# Fitting a nanobody to a thioredoxin-like protein

A surface that mixes nonpolar and charged groups poses a double problem: a binder must cover the former without stripping the latter of water or partners. This site on a thioredoxin-like protein from Aquamicrobium was such a surface, with tryptophan, proline and aliphatic side chains lying beside arginine, lysine and aspartate.

Target sequence: MQKVNRRTLLLGLPLIAGTGIFATPSRASTYLVESVPQYRAALADLARSKAKALVDVGAQWCAFCKVIDDKILPDRRVAGLMQNFGLIRIDVTATTDDNRALLRHLKVDGPPTVFIVDAASGHEHEGTRSVGSFPTESLIARLEPFAT

Starting nanobody: EVQLVESGGGLVQPGGSLRLSCAASGFNFQFSFLYWVRQAPGKGLEWVSEIMPGDGSTKYPQSVRGRFTISRDNAKNTLYLQMNSLRPEDTAVYYCAKPPWFVLLTVVDDEDLVRGQGTLVTVSS

Predicted starting complex, target first:
């Protein structure tokens, strides 16, 4: 029985059911994943409405991960660009067999790690991965080529 | 580039104590899992302790539990192993190591595990 000891702040948005039909205004598609099967399911659901996903690996004890959550992602320029992206959050505050397997699948060596993948194929777009801290402008530059 | 440099090894009598140090650079030290591993003469590598990122939880095999203590100083990027009640079977080259986050606890032969040159500990009368 493995669970996250501290809850990540939810954005307060409803979970997207993944029906493939959206009659509502666009909302950020955010997935909290803890395992490889959940990651694959999130990509499959997301691929019905988004071409790309931002993958965000973080932990509550990681100071820059809070900067990403509280300052960088909410920045109006970033939020505007993210309208065309899904967001996949991976929280490794507590390490588990499932999330270690997910990090191995993604070749992630700990938080903070951020990159962009194609939703349909799961392939990471070259040059989009960062490990460690980065300024908001770095994320904007990574998002802009895909945000049209 | 990841670099790990061990020091503090030497000759010590049975029942004695020794403190090993490992100077680390080239990676995010405070956010990394860190190991001590050892290799006795003519033997394979043996995992002897882990310290986790975040809460700093530690783990030990039964062979050293109660005698060895791993700790870290994040301000100095330095890992320590305090070894007490040393026995002749503790004679080995000791390495600090940085496994990737996704390596299971007891794996010491993963190709992505980085270790230093080692420091020799000899426990003998």
């Amino acid at each position: 029985m493995q669970k996250v000891n501290r809850r990540t702040l939810l954005l307060g948005l409803p979970l997207i059911a993944g029906t493939g039909i959206f009659a509502t205004p666009s909302r950020a598609s955010t997935y909290l994943v803890e395992s490889v099967p959940q990651y694959r399911a999130a990509l499959a659901d997301l691929a019905r409405s988004k071409a790309k996903a931002l993958v965000d690996v973080g932990a509550q004890w990681c100071a820059f991960c809070k900067v990403i959550d509280d300052k960088i992602l909410p920045d109006r320029r970033v939020a505007g660009l993210m309208q065309n992206f899904g967001l996949i959050r991976i929280d490794v505050t507590a390490t588990t067999d499932d999330n270690r397997a997910l990090l191995r699948h993604l070749k992630v060596d700990g938080p903070p790690t951020v990159f962009i993948v194609d939703a349909a194929s799961g392939h990471e777009h070259e040059g989009t991965r960062s490990v460690g801290s980065f300024p908001t402008e770095s994320l904007i530059a990574r998002l802009e080529p895909f945000a049209t | 580039e990841v670099q790990l440099v061990e020091s503090g090894g030497g000759l010590v009598q049975p029942g004695g104590s020794l403190r090993l140090s490992c100077a680390a650079s080239g990676f995010n030290f405070q956010f990394s899992f860190l190991y001590w591993v050892r290799q006795a003469p003519g033997k394979g590598l043996e995992w002897v302790s882990e310290i986790m990122p975040g809460d700093g939880s530690t783990k030990y095999p039964q062979s050293v539990r109660g005698r060895f203590t791993i700790s870290r100083d994040n301000a100095k990027n330095t890992l320590y192993l305090q070894m007490n009640s040393l026995r002749p079977e503790d004679t080995a080259v000791y390495y600090c190591a940085k496994p990737p986050w996704f390596v299971l606890l007891t794996v010491v032969d993963d190709e992505d595990l980085v270790r230093g040159q080692g420091t020799l500990v000899t426990v003998s009368s």

All structures and binding outcomes were computed predictions, not measurements. Numbering is sequential along each chain and follows no antibody scheme.

At the start, the binder's CDR3 set Trp101 among the target's loops and Phe102 against the end of a helix. Binder Lys98 and Asp110 formed salt bridges with target Asp109 and Arg104, respectively, while binder Phe31 and Pro53 rested on target Trp61. Each trial made replacements in the running best, initially this nanobody.

## Trial 1: N28L + F102W + V107D

Binder Asn28 in CDR1 and Val107 in CDR3 had no lasting contacts, while Phe102 lay against target Leu103, Arg104 and Val108. The variant was a better predicted binder and became the running best.

Trp102 met target Arg104, Lys107, Val108 and Asp109. Leu28 grazed target Pro111, Pro112, Val131 and Gly132, and binder Asp107 found no partner. The larger ring may have helped by covering more of the loop, but no single replacement could be credited.

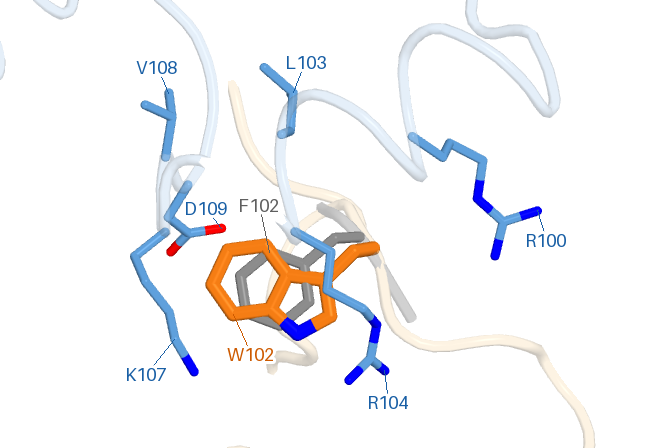
F102W, with the old side chain gray, the new one orange and target residues, including Arg104, Lys107, Val108 and Asp109, blue. These views use one predicted model apiece and draw its polar contacts as dashes; the text follows the consensus of the predictions, so the two can differ.

## Trial 2: F31W

Phe31 in CDR1 contacted target Trp61, Cys62 and Pro112. With tryptophan there, predicted binding was weaker, and phenylalanine stayed. Trp31 kept the first two partners but lost Pro112, suggesting that the bulkier ring fitted this nonpolar patch less well.

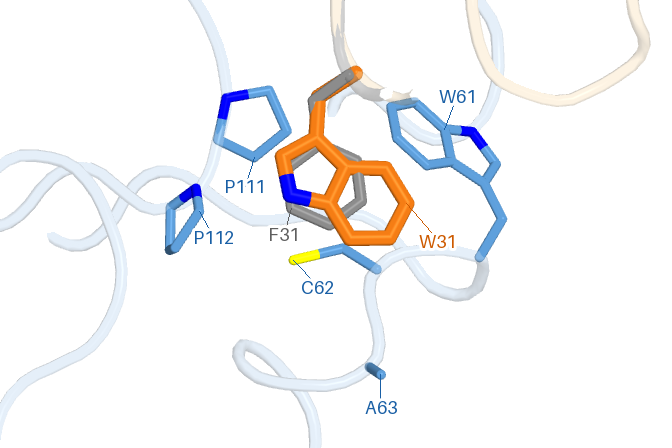
F31W beside target Trp61, Cys62 and Pro112.

## Trial 3: W102Q

Binder Trp102, spanning target Arg104 and Lys107 through Asp109, became glutamine. The result was a large predicted loss, and the replacement was dropped. The variant could not be placed reliably on the target. A smaller, polar amide probably could not substitute for the broad face of the indole ring.

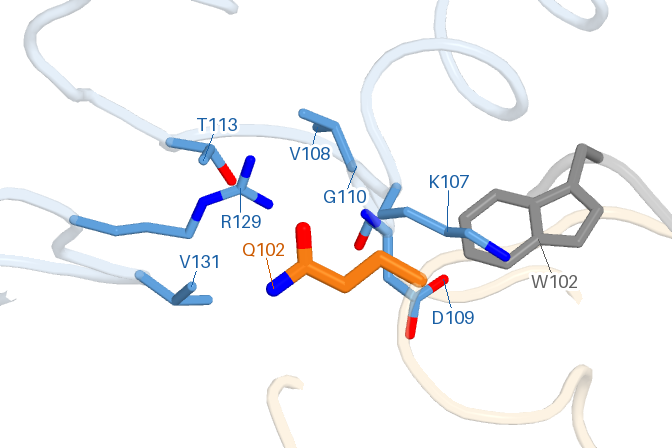
W102Q laid onto the earlier pose, near target Lys107, Val108 and Asp109.

## Trial 4: D110Y

Asp110 in CDR3 only brushed target Arg104 in the running best. Tyrosine left predicted binding essentially unchanged and was not adopted. It made no persistent contact, although binder Leu28 settled against target Val131. The acid apparently contributed little at this stage.

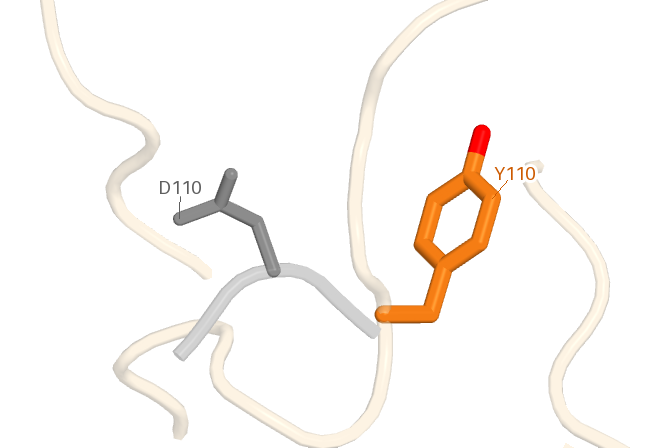
D110Y, with the old binder laid onto the new pose and no target residue near enough to draw.

## Trial 5: F33W + W101Y + W102M

Phe33 in CDR1 touched target Thr95. Binder Trp101 lay among target Trp61, Val92, Leu103, Asp109, Gly110 and Pro111, with a backbone hydrogen bond to Asp109, while binder Trp102 covered the adjoining helix end and loop.

The combination was far inferior by the score and was discarded. No dependable pose emerged. Shrinking both tryptophans may have removed much of the packing, though added bulk at position 33 could also have interfered.

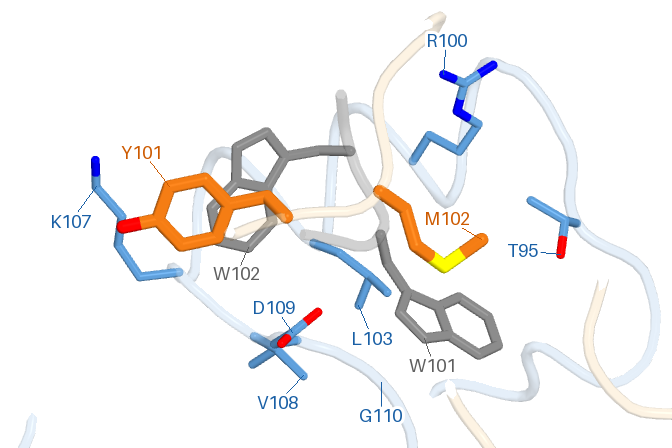
W101Y + W102M laid onto the earlier pose, near target Leu103, Val108 and Asp109.

## Trial 6: L104P

Leu104 in CDR3 made only glancing contact with target Arg100. Proline brought a predicted gain and was carried forward. It lightly touched target Arg100 and Arg104, hardly enough to explain the result. Because proline restricts the backbone, it may have steadied the loop bearing the two tryptophans.

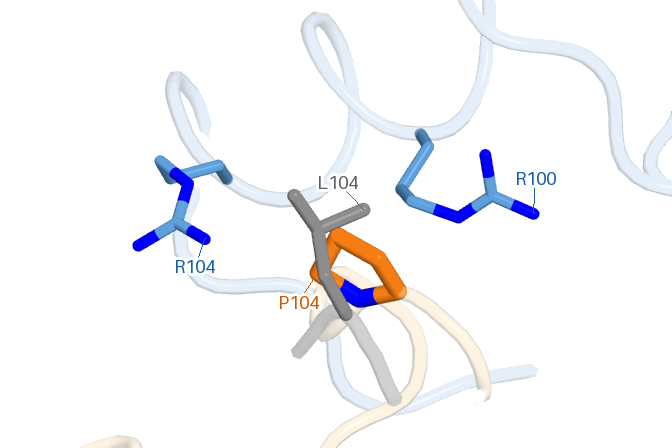
L104P beside target Arg100 and Arg104.

## Trial 7: D112Y

Asp112 in CDR3 sat just within reach of target Arg104. The tyrosine variant was a poorer predicted binder, so aspartate remained. Tyr112 had no stable partner, and binder Trp102 lost its packing against target Lys107, Val108 and Asp109. The aspartate may have helped position CDR3, perhaps through attraction to the arginine.

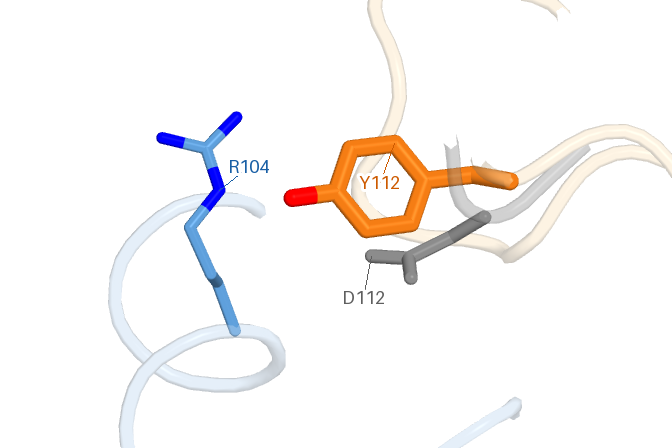
D112Y beside target Arg104.

## Trial 8: W102F + V103A + T106E

Within CDR3, Trp102 covered target Leu103, Arg104 and Lys107 through Asp109, Val103 skimmed target Arg100 and Arg104, and Thr106 had no regular contact. Predicted binding was much weaker with the three replacements, and the running best stood.

The pose was too uncertain to interpret. A smaller ring and a trimmed neighbour may have reduced packing, but phenylalanine had been accommodated in the starting design, and this trial could not apportion the loss.

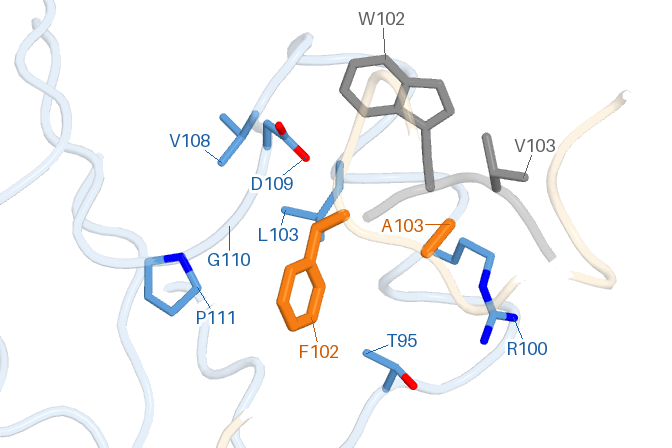
W102F + V103A laid onto the earlier pose, near target Arg100, Leu103 and Val108.

## Trial 9: F33Y + G54S + W101M

Binder Phe33 rested on target Thr95, Gly54 in CDR2 grazed target Trp61, and binder Trp101 contacted both, along with its other partners. This variant was expected to be a far weaker binder and was set aside. It had no trustworthy pose. Losing the central indole was a plausible cause, although either new hydroxyl group might also have been poorly accommodated.

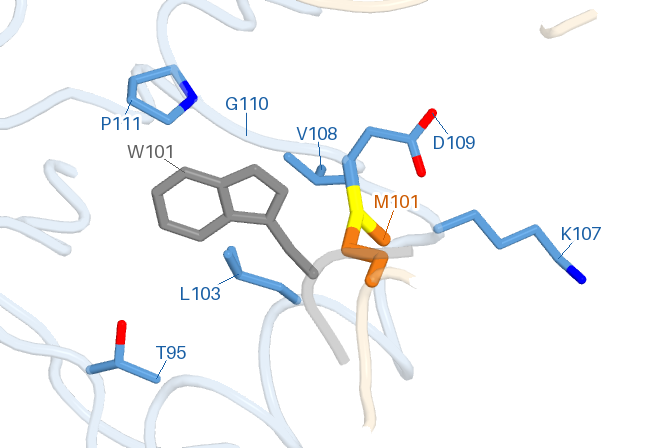
W101M near target Thr95, Leu103, Asp109 and Pro111.

## Trial 10: Q30E

Gln30 in CDR1 had no sustained contact with the target. Glutamate, similar in shape but negatively charged, produced a large predicted loss and was not kept. No reliable complex was obtained, and the earlier contacts offered no explanation.

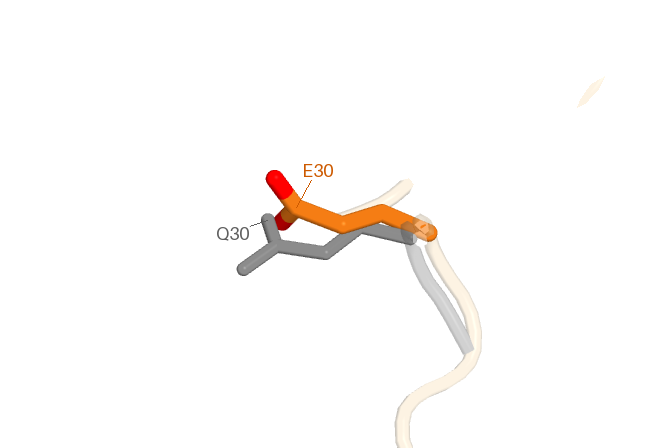
Q30E laid onto the earlier pose, with no target residue close enough to show.

## Trial 11: W102M

Binder Trp102, still against target Leu103, Arg104 and Lys107 through Asp109, was replaced by methionine alone. The variant was a much poorer predicted binder, and tryptophan stayed. As with glutamine, the pose was unresolved. Nonpolar character alone seemed insufficient here, pointing to a need for a flat, rigid surface.

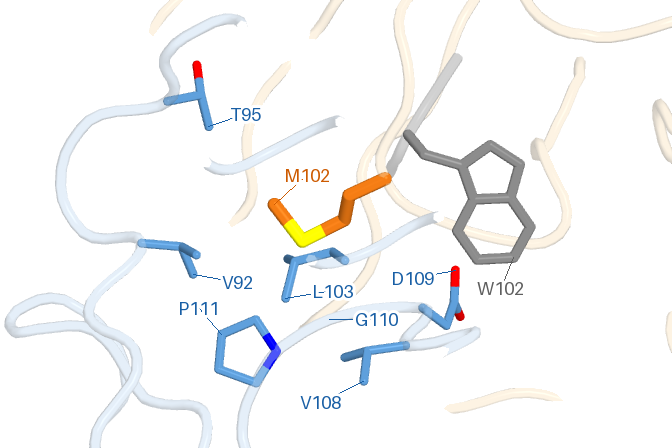
W102M near target Leu103, Val108 and Asp109.

## Trial 12: F31R

Arginine replaced binder Phe31, which lay on target Trp61, Cys62 and Pro112. This was inferior by the score and was rejected. Arg31 retained only Pro112, the very contact that tryptophan had lost. Of the three side chains, phenylalanine appeared best shaped to bridge the whole patch.

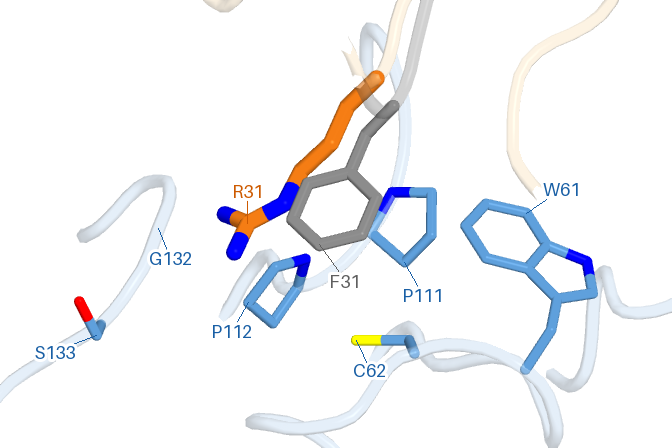
F31R beside target Trp61, Cys62 and Pro112.

## Trial 13: L28R

Binder Leu28 leaned on target Val131. With arginine, predicted binding was about the same, so leucine remained. Arg28 preserved that contact and added a hydrogen bond to the backbone of target Pro111. The cost of partly dehydrating a charge may have offset the new bond.

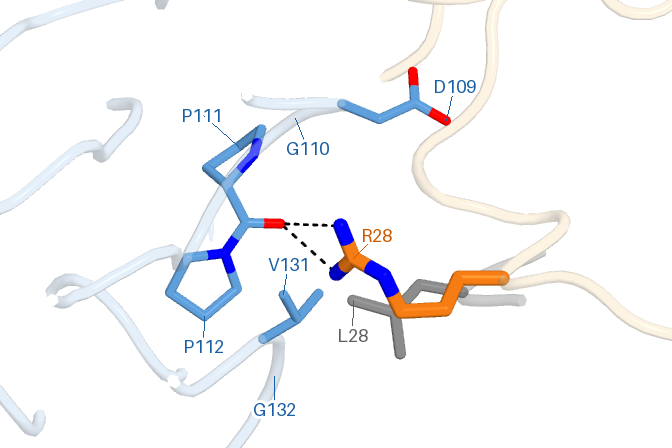
L28R beside target Pro111, Val131 and Gly132.

## Trial 14: T106E

Thr106 in CDR3 had no consistent target partner. With glutamate as the sole replacement, predicted binding was stronger, and the variant became the running best.

Glu106 made no steady contact either. Elsewhere, binder Leu28 gained packing on target Gly132, and binder Trp102 gained a backbone hydrogen bond to target Arg104, which lost its salt bridge with binder Asp110. The benefit was probably indirect, through a loop adjustment or distant attraction to the target's arginines. It also suggested that the loss in trial 8 involved the other two replacements.

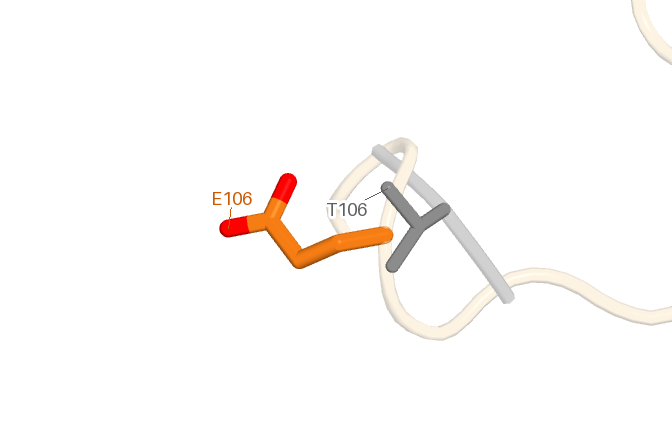
T106E, with no target residue near enough to appear.

## Trial 15: P100M + W101L + W102Y

Pro100 in CDR3 lightly touched target Asp109, while binder Trp101 and Trp102 packed broadly and made backbone hydrogen bonds to target Asp109 and Arg104, respectively. Replacing all three gave a large predicted loss, leaving the running best in place. The binder's placement became uncertain. Removing both indoles and a backbone constraint may have undone the fit, but these effects were not separated.

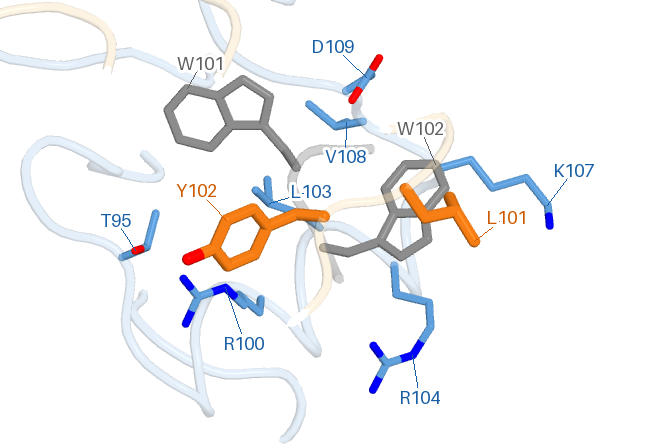
W101L + W102Y laid onto the earlier pose, near target Leu103, Arg104 and Asp109.

## The resulting design

The overall best carried N28L + F102W + L104P + T106E + V107D. It had a confidently modelled interface and was far superior to the start by the score.

Final sequence: EVQLVESGGGLVQPGGSLRLSCAASGFLFQFSFLYWVRQAPGKGLEWVSEIMPGDGSTKYPQSVRGRFTISRDNAKNTLYLQMNSLRPEDTAVYYCAKPPWWVPLEDVDDEDLVRGQGTLVTVSS

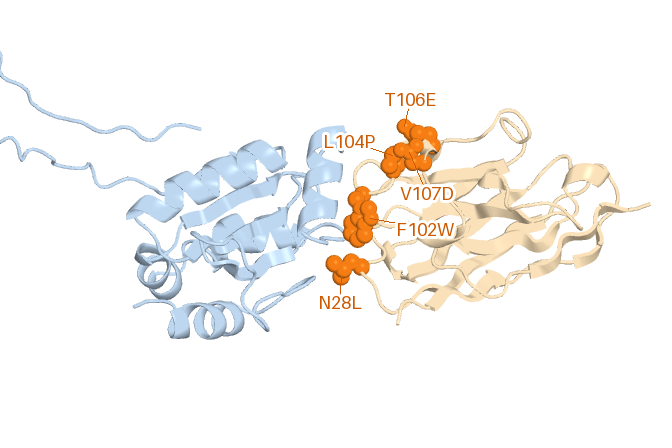
The whole final complex, with the target pale blue, the binder pale orange and side chains that differ from the start as orange spheres.

## What the predictions favored

The predictions favored two adjacent tryptophans in CDR3. Trp101 sat among target Trp61, Val92, Thr95, Leu103 and Asp109 through Pro111, while Trp102 covered target Leu103, Arg104 and Lys107 through Asp109. Single replacements supported a broad aromatic ring at binder position 102, whereas position 101 was only changed alongside others.

Around this core, the preferred binder had phenylalanine at 31 to bridge target Trp61, Cys62 and Pro112, and either leucine or arginine at 28 could cover target Val131. Binder Phe33 and Pro53 added packing and Lys98 paired with target Asp109, though none was tested alone. Proline at binder position 104 and glutamate at 106 brought predicted gains with little direct contact.

The predictions disfavored flexible side chains at binder position 102, tryptophan or arginine at 31, glutamate at 30, tyrosine at 112, and every tested combination that removed either central tryptophan.